The target is Group-specific protein.

Target sequence: MKTPAYKYHISTVFPQWRCDHIIIKESEEKAKYHYYKQFIKQHFIEMPFEQFEKFITCKYLGIVDITALFGQEAPFRKMCHHRRIPFAKRGMRVEAQGRLGRIVGNCKNDLFVILDDNPYKFRFNPRWEIAYLNEDGTIIKDFRKGVYAQ

Starting minibinder sequence: MSKKSKKKLYKKNKKKAKAVLKLMKKGEHKDPFSKKGKAAIRELFKYFSGMMKLADELGIEFDVDEILNEVENQ

Predicted structure:
Amino acid sequence: MKTPAYKYHISTVFPQWRCDHIIIKESEEKAKYHYYKQFIKQHFIEMPFEQFEKFITCKYLGIVDITALFGQEAPFRKMCHHRRIPFAKRGMRVEAQGRLGRIVGNCKNDLFVILDDNPYKFRFNPRWEIAYLNEDGTIIKDFRKGVYAQ
Amino acid sequence: MSKKSKKKLYKKNKKKAKAVLKLMKKGEHKDPFSKKGKAAIRELFKYFSGMMKLADELGIEFDVDEILNEVENQ
């Protein structure tokens, strides 16, 4: 199954914190705004988006089919069935161990997630300290019971 | 607040922002996920917010690249 998306590389202008953030969104503005909302929440910053934009860079990297980059749909669906997360989809928003990202695939019985603040995929337990989110941030399913519980 | 006082406050905030940027280059403040790193980020953006408000009132341009270059050349 194809999920059309636009890939953006976003980072701050501060040299010591130039983390490569791959954000997949419908537009540059939405990618920047998503990064902004998470950044101000994470760091408790009060600043309008228009001002915050002066501190970030955003590079369009192209149209991507996430399925081609991060494995196959069939193994992903098999893992979701086995791990009893049938609601999970590649491209879905998650907060995994306190870090926001998107599901891109699976590694055996675990999720592969690209985090908003890091371009590398990370392996997460799909049922431990993770919340599955709608695009607007509302919760689909919440497995956070420890230090990341809300 | 007078134009002269606004310019003085802008320079004061700029000096403080540069100090925080230098602090963020070392130790625990270098790590953006540490307590000290997160506190440094909050302080930095407080001073930048103040500078941008003053720059708008003074009709001058806020240029973060200029500030970063000044810190790198010290």
């Amino acid at each position: 199954m194809k999920t059309p998306a636009y890939k953006y590389h976003i980072s701050t202008v501060f040299p010591q914190w130039r983390c490569d953030h791959i954000i997949i969104k419908e537009s540059e503005e939405k990618a920047k705004y998503h990064y902004y909302k998470q950044f101000i929440k994470q760091h408790f910053i009060e600043m309008p988006f228009e001002q915050f934009e002066k501190f970030i860079t955003c590079k369009y990297l192209g149209i991507v089919d996430i399925t081609a980059l991060f494995g196959q749909e069939a193994p992903f669906r098999k893992m979701c069935h086995h791990r009893r997360i049938p609601f999970a989809k590649r491209g879905m928003r998650v907060e995994a161990q306190g870090r926001l990202g998107r599901i891109v695939g699976n590694c055996k019985n675990d999720l592969f997630v690209i985090l908003d603040d890091n371009p590398y995929k990370f392996r997460f337990n799909p049922r431990w300290e993770i919340a599955y989110l709608n695009e607007d941030g509302t919760i689909i399913k919440d497995f956070r019971k420890g230090v990341y519980a809300q | 607040m007078s134009k002269k006082s606004k310019k003085k406050l802008y320079k004061k905030n700029k000096k403080k922002a540069k100090a925080v940027l230098k602090l963020m280059k070392k130790g625990e403040h270098k790590d953006p996920f540490s307590k000290k790193g997160k506190a440094a980020i909050r302080e930095l953006f407080k001073y930048f917010s103040g500078m941008m408000k003053l720059a708008d009132e003074l009709g001058i341009e806020f240029d973060v690249d200029e500030i970063l270059n000044e810190v790198e050349n010290q």

All structures and outcomes here are computed rather than measured, and real binding may differ.

## Mutant 1: R42E and L68M

R42E with L68M is a predicted downgrade to binding relative to the template, the best design so far and initially the starting sequence. In the template, Arg42 of helix 2 lies against target Phe44, and Leu68 of helix 3 meets target Val13 and Phe14. The mutant cannot be placed reliably on the target, so its contacts are unknown. Neither substitution is kept.

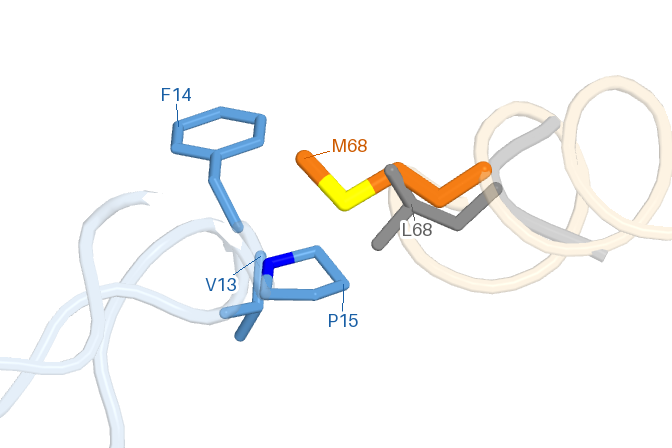
L68M overlaid on the template pose near target Val13, Phe14 and Pro15, with the old side chain gray, the new one orange and target residues blue. These views use one predicted model apiece and draw its polar contacts as dashes; a bond that most other predictions lack is treated as absent in the text.

## Mutant 2: R42E and F62D

Swapping in R42E and F62D gives a far weaker predicted binder, and the template stands. Binder Arg42 again changes charge beside target Phe44, while Phe62, a binder loop residue resting on target Phe55, becomes a small acid. No dependable pose emerges. Loss of the aromatic pairing may explain why this mutant fares worse than the first, which shares R42E.

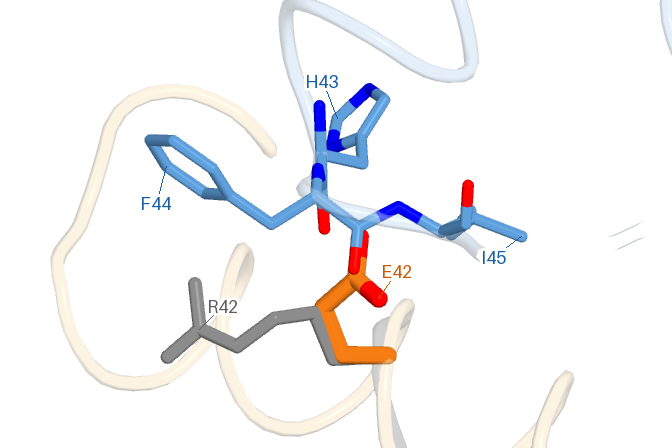
R42E overlaid on the template pose near target His43, Phe44 and Ile45.

## Mutant 3: F48L and L68Y

Predicted affinity following F48L and L68Y decreases sharply, and both are discarded. The template's Phe48, in helix 2, bridges target Phe14 and Phe55. Leucine may underfill that space, while tyrosine at binder position 68 may crowd target Val13 and Phe14, although the mutant's placement is too uncertain to confirm either idea.

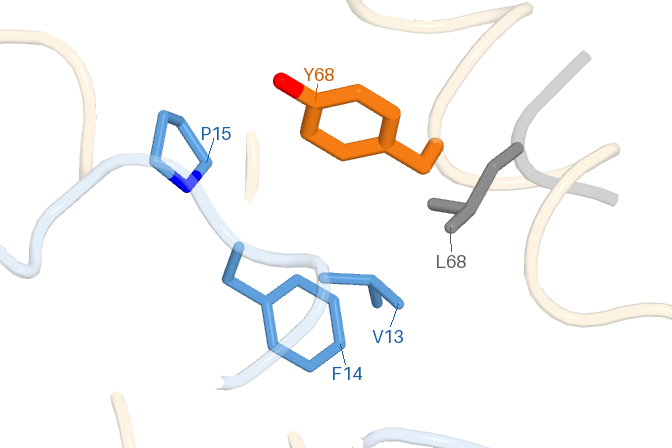
L68Y beside target Val13, Phe14 and Pro15.

## Mutant 4: M52Y and L68Y

With M52Y and L68Y introduced, modelled affinity falls steeply, leaving the template unchanged. Binder Met52 nestles among target Met47, Gln51, Lys54 and Phe55, where a rigid ring may fit less readily than a flexible chain. The new contacts are unresolved, and L68Y could also account for the loss.

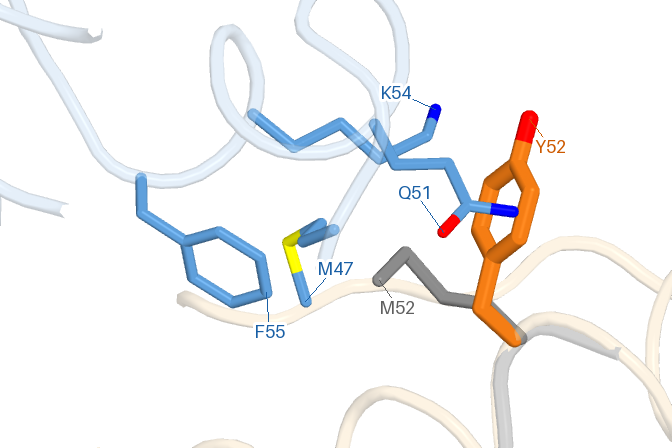
M52Y overlaid on the template pose among target Met47, Gln51, Lys54 and Phe55.

## Mutant 5: L21A and F48R

Carrying L21A and F48R, the modelled complex appears far less stable than the template, which is retained. Binder Leu21, in helix 1, and Phe48 both cover target Phe14, with Phe48 also reaching target Phe55. The mutant has no reliable pose, plausibly because it removes nonpolar surface and puts a charge between aromatic rings.

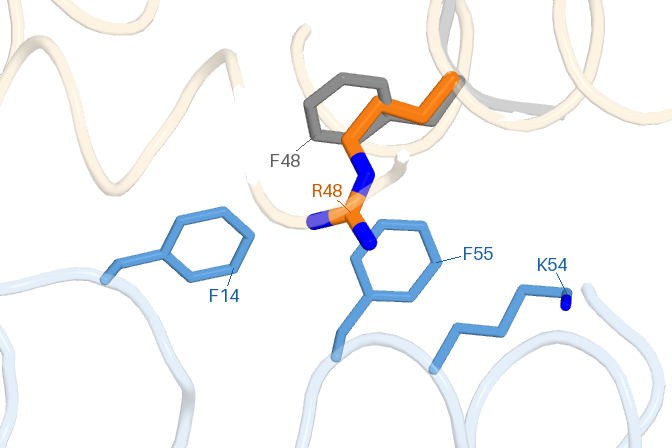
F48R overlaid on the template pose near target Phe14, Lys54 and Phe55.

## Mutant 6: F45D and E72R

F45D with E72R amounts to a large downgrade in predicted binding and is dropped. Binder Phe45 occupies a hydrophobic pocket formed by target Phe14, Phe39, Ile45, Met47, Phe52 and Phe55, whereas binder Glu72 makes no consistent contact. Burying a carboxylate is costly, so F45D is the likelier cause, though it is not tested alone and the mutant's pose is uncertain.

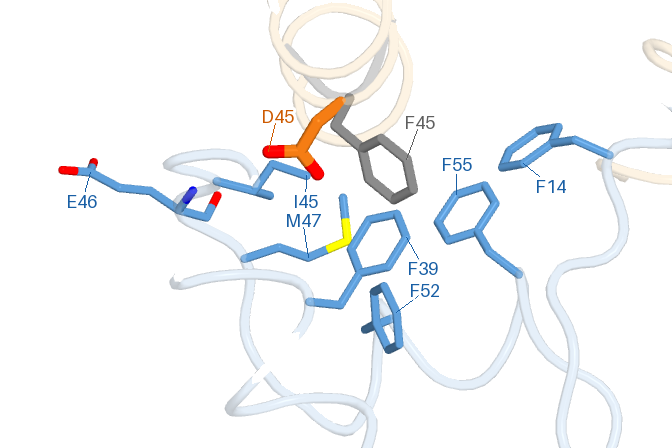
F45D overlaid on the template pose among target Phe14, Phe39, Ile45, Met47, Phe52 and Phe55.

## Mutant 7: M24Q and I41F

Swapping in M24Q and I41F leaves a weaker predicted binder, so neither is adopted. In the template, Met24 touches target Gln16 and Trp17, and Ile41 fits against target Trp17, Phe39 and His43. Added polarity or added bulk could disturb the packing around that tryptophan, but no trustworthy pose distinguishes the two.

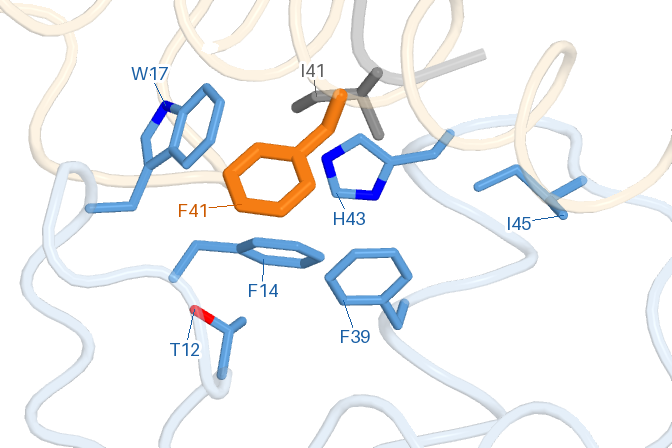
I41F near target Phe14, Trp17, Phe39 and His43.

## Mutant 8: G37E and F45M

Computed affinity after G37E and F45M decreases greatly, and the template holds. Binder Gly37 only grazes target Trp17, and a glutamate there may lack room. Methionine keeps binder position 45 nonpolar but gives up the ring that faces the target's phenylalanines. Without a settled pose, both explanations remain inferences.

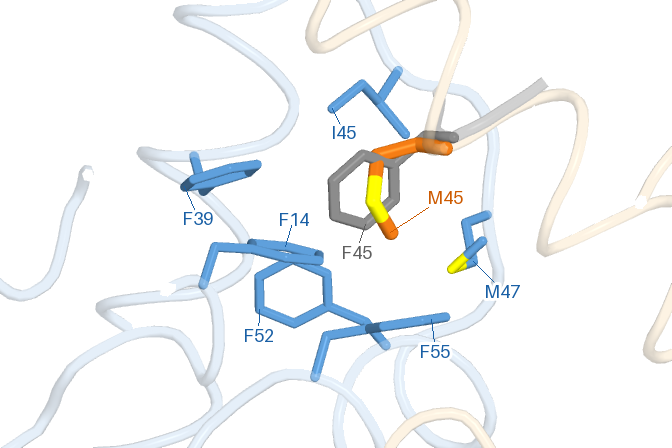
F45M overlaid on the template pose among target Phe14, Phe39, Phe52 and Phe55.

## Mutant 9: D31E and L68F

With D31E and L68F in place, expected affinity drops markedly, and the pair is set aside. Binder Asp31, in a loop, has only marginal contact with target Trp17, and glutamate preserves its charge. The larger ring replacing binder Leu68 beside target Val13 and Phe14 is therefore more suspect, although the new contacts cannot be assigned.

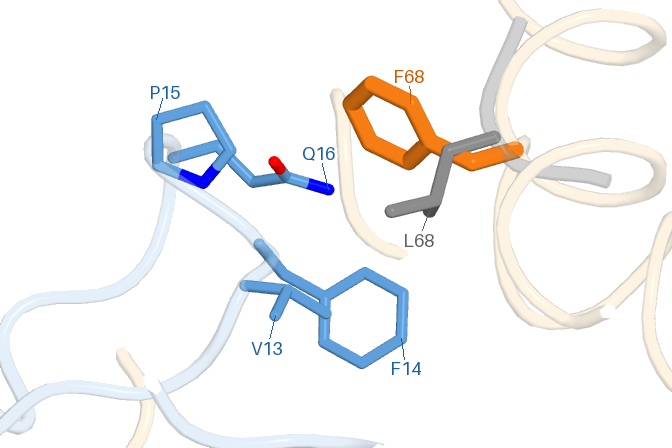
L68F beside target Val13, Phe14, Pro15 and Gln16.

## Mutant 10: E57Q and L68Y

The complex carrying E57Q and L68Y is predicted to be much less stable than the template, and both are rejected. Binder Glu57 has no persistent target contact, and the mutant's pose is undetermined. Every mutant with a ring at binder position 68 fares much worse, whatever its second substitution, suggesting that target Val13 and Phe14 accommodate leucine better.

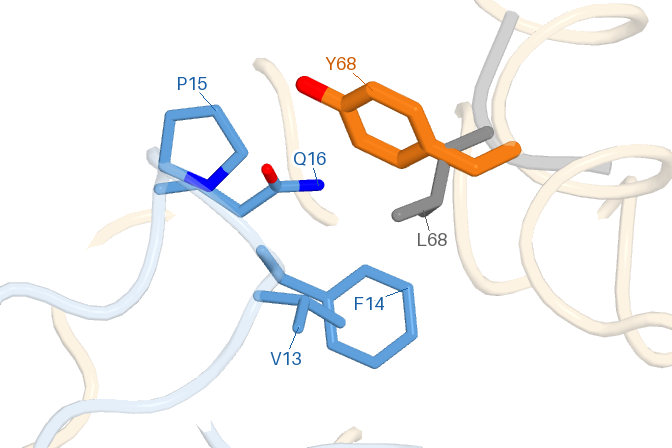
L68Y beside target Val13, Phe14, Pro15 and Gln16.

## Mutant 11: S49K and K53D

S49K with K53D is a predicted upgrade to binding, and this mutant becomes the template. Binder Ser49 only skims target Glu46, Met47 and Gln51, whereas the longer Lys49 lies along Glu46 and Met47, perhaps helped by the glutamate's opposite charge. Binder Lys53 has no regular partner, but Asp53 hydrogen-bonds to target Gln51. Either substitution could contribute by extending helix 2's contacts at the edge of the hydrophobic patch.

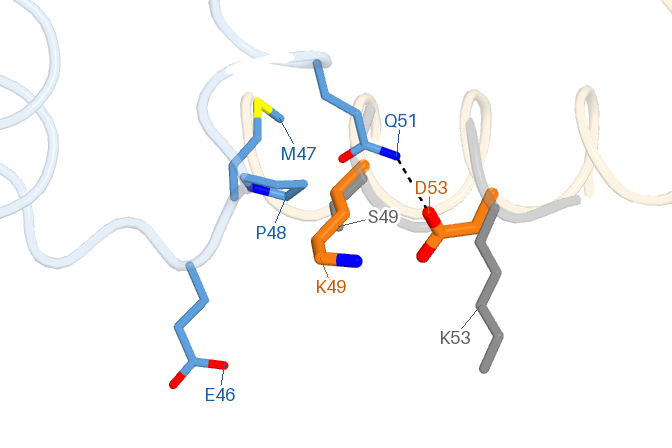
S49K and K53D near target Glu46, Met47, Pro48 and Gln51.

## Mutant 12: M24A and I41M

Swapping in M24A and I41M yields a stronger predicted binder, and both carry forward. The template's Met24 contacts target Trp17, while Ala24 meets Gln16 as well. Binder Met41 keeps the isoleucine's contacts with target Trp17, Phe39 and His43 and adds Phe14.

The binder loop also engages further: His29 gains a backbone hydrogen bond to target Trp17, and Pro32 gains one to target His43 while touching target Cys19. A small residue at 24 and a flexible one at 41 may together let this region settle closer.

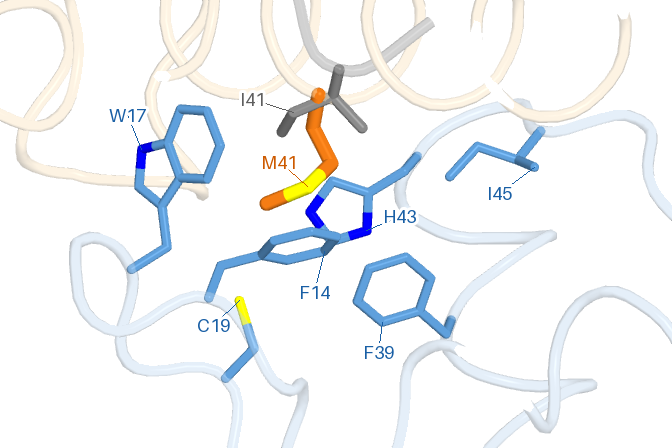
I41M among target Phe14, Trp17, Cys19, Phe39 and His43.

## Mutant 13: F33A and M41F

Predicted affinity following F33A and M41F decreases relative to the template, which stays. Binder Phe33 leans on target Gln42 and His43, and alanine gives up those contacts. Binder Phe41 still meets target Trp17, Phe39 and His43 but trades Phe14 for Cys19. Target His43 also loses its hydrogen bond with binder Pro32 and its contact with binder Lys38, so looser packing around this histidine may be responsible.

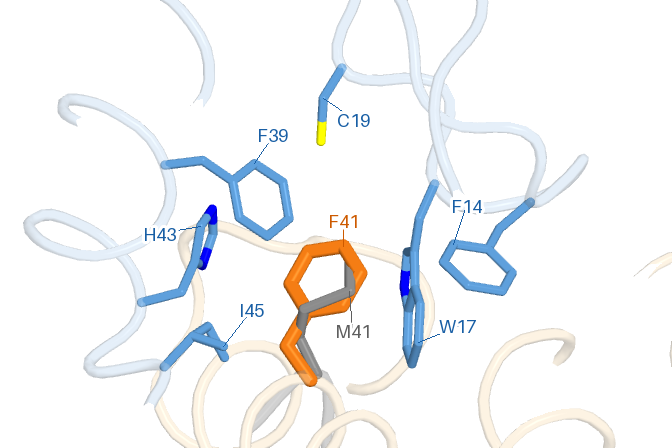
M41F among target Phe14, Trp17, Cys19, Phe39 and His43.

## Mutant 14: K25E and H29Y

With K25E and H29Y introduced, modelled affinity rises, making this the new template. Binder Glu25 touches target Gln16 as the lysine does, and binder Tyr29 preserves the backbone hydrogen bond to target Trp17, which binder Val20 now also reaches. However, binder Pro32 loses its hydrogen bond to target His43, binder Lys38 its packing there, and binder Met41 its contact with target Phe14. The contacts do not readily explain the gain.

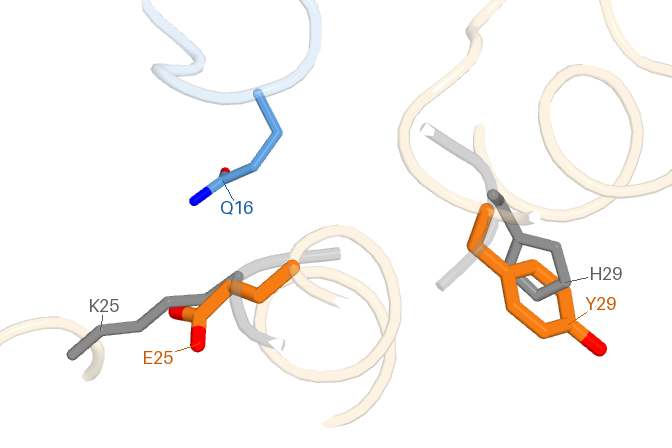
H29Y and K25E with target Gln16.

## Mutant 15: K38P and A40L

Carrying K38P and A40L, the computed complex appears less stable than the template, and neither is kept. Binder Lys38 only brushes target Gln42 and His43, whereas Pro38 meets target Trp17. That tryptophan loses binder Val20 and Ala40 as partners, with Leu40 making no lasting contact. New backbone hydrogen bonds from binder Leu21 and Pro32 to target Gln16 and His43, respectively, do not compensate. Proline may distort helix 2, or leucine may not fit where alanine does.

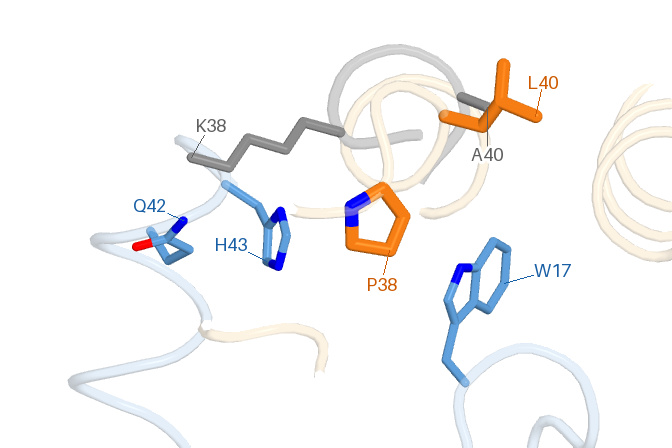
K38P and A40L near target Trp17, Gln42 and His43.

## Mutant 16: L21V and L44E

L21V with L44E is a severe downgrade to expected binding, and the template is unchanged. Binder Leu21 rests on target Phe14, but the shorter Val21 merely grazes target Gln16. Binder Glu44 retains the leucine's contacts with target Phe14 and Trp17 and hydrogen-bonds to Gln16, while binder Val20 parts from Trp17. The new bond probably cannot offset lost packing and a charge held against aromatic rings.

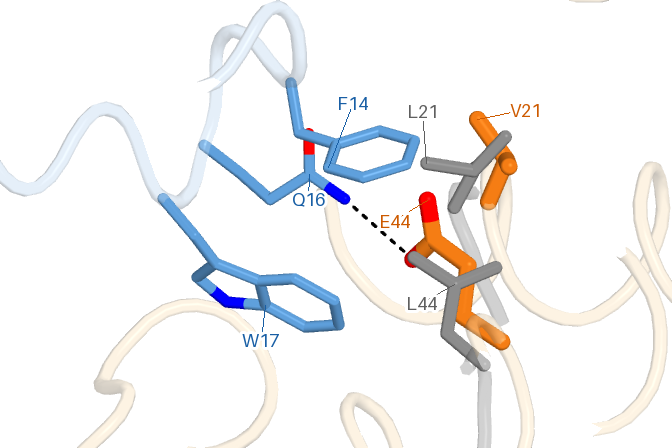
L44E and L21V near target Phe14, Gln16 and Trp17.

## Mutant 17: E25A and D53H

Swapping in E25A and D53H produces a weaker predicted binder, which is not carried forward. Binder Ala25 retains little of the glutamate's contact with target Gln16, and binder His53 forfeits the hydrogen bond to target Gln51. Binder Lys49 leaves target Met47 and bonds to the backbone of target Glu46. These losses seem to outweigh added contacts from binder Tyr29 and Pro32 to target Trp17 and His43.

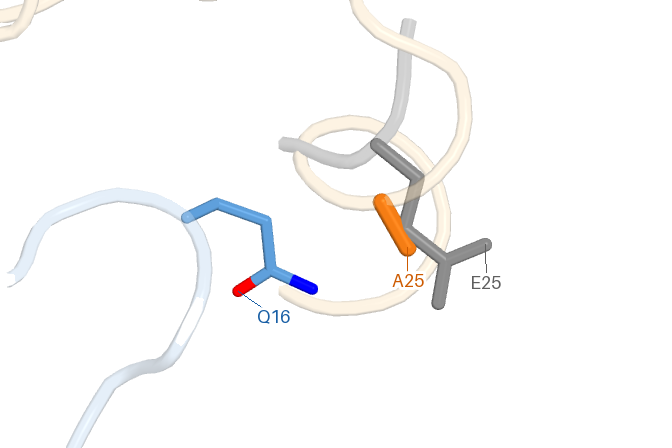
E25A beside target Gln16.

## Mutant 18: A24L and L68I

Computed affinity after A24L and L68I decreases, so the template remains. Binder Leu24 keeps the alanine's contact with target Trp17 but not Gln16, and binder Ile68 adds target Pro15 to Val13 and Phe14. Despite some gains elsewhere, target Trp17 loses its packing with binder Val20 and Ala40 and its hydrogen bond with binder Tyr29. Extra bulk at position 24 may push these partners away.

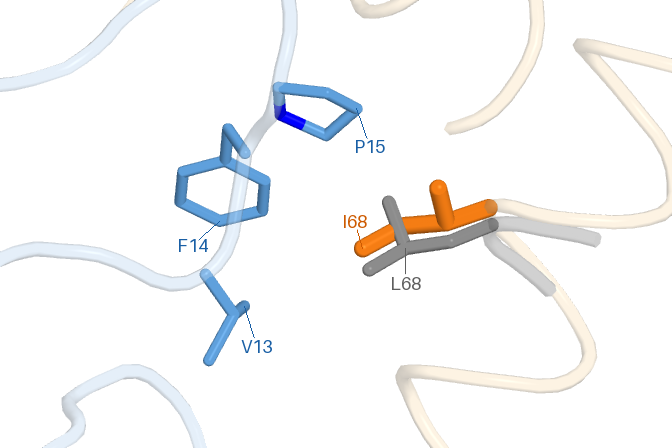
L68I beside target Val13, Phe14 and Pro15.

## Final design and target preferences

The best design is mutant 14, which carries M24A, K25E, H29Y, I41M, S49K and K53D and is predicted to bind far better than the starting design.

Final sequence: MSKKSKKKLYKKNKKKAKAVLKLAEKGEYKDPFSKKGKAAMRELFKYFKGMMDLADELGIEFDVDEILNEVENQ

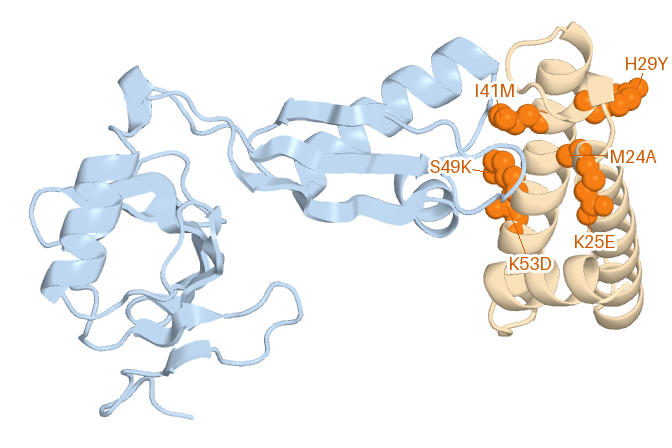
The final complex, with the target pale blue, the binder pale orange and side chains that differ from the start as orange spheres.

The predictions favor a binder with an intact hydrophobic center. Its aromatic Phe45, Phe48 and Phe62, aliphatic Leu21, Leu44, Val64 and Leu68, and flexible Met52 cover the surface around target Phe14 and Phe55, while its Arg42 lies against target Phe44.

Around target Trp17, the favored binder combines small Ala24 and Ala40, flexible Met41 and a loop that supplies Pro32 packing and a backbone hydrogen bond from Tyr29. Charged side chains suit the rim, with binder Lys49 at target Glu46, binder Asp53 at target Gln51 and binder Glu25 at target Gln16.

The predictions disfavor charges at binder positions 44, 45, 48 and 62, glutamate at 42, rings at 41, 52 and 68, larger residues at 24 and smaller ones at 21. Because every substitution is tested in a pair, these preferences at individual positions remain inferences.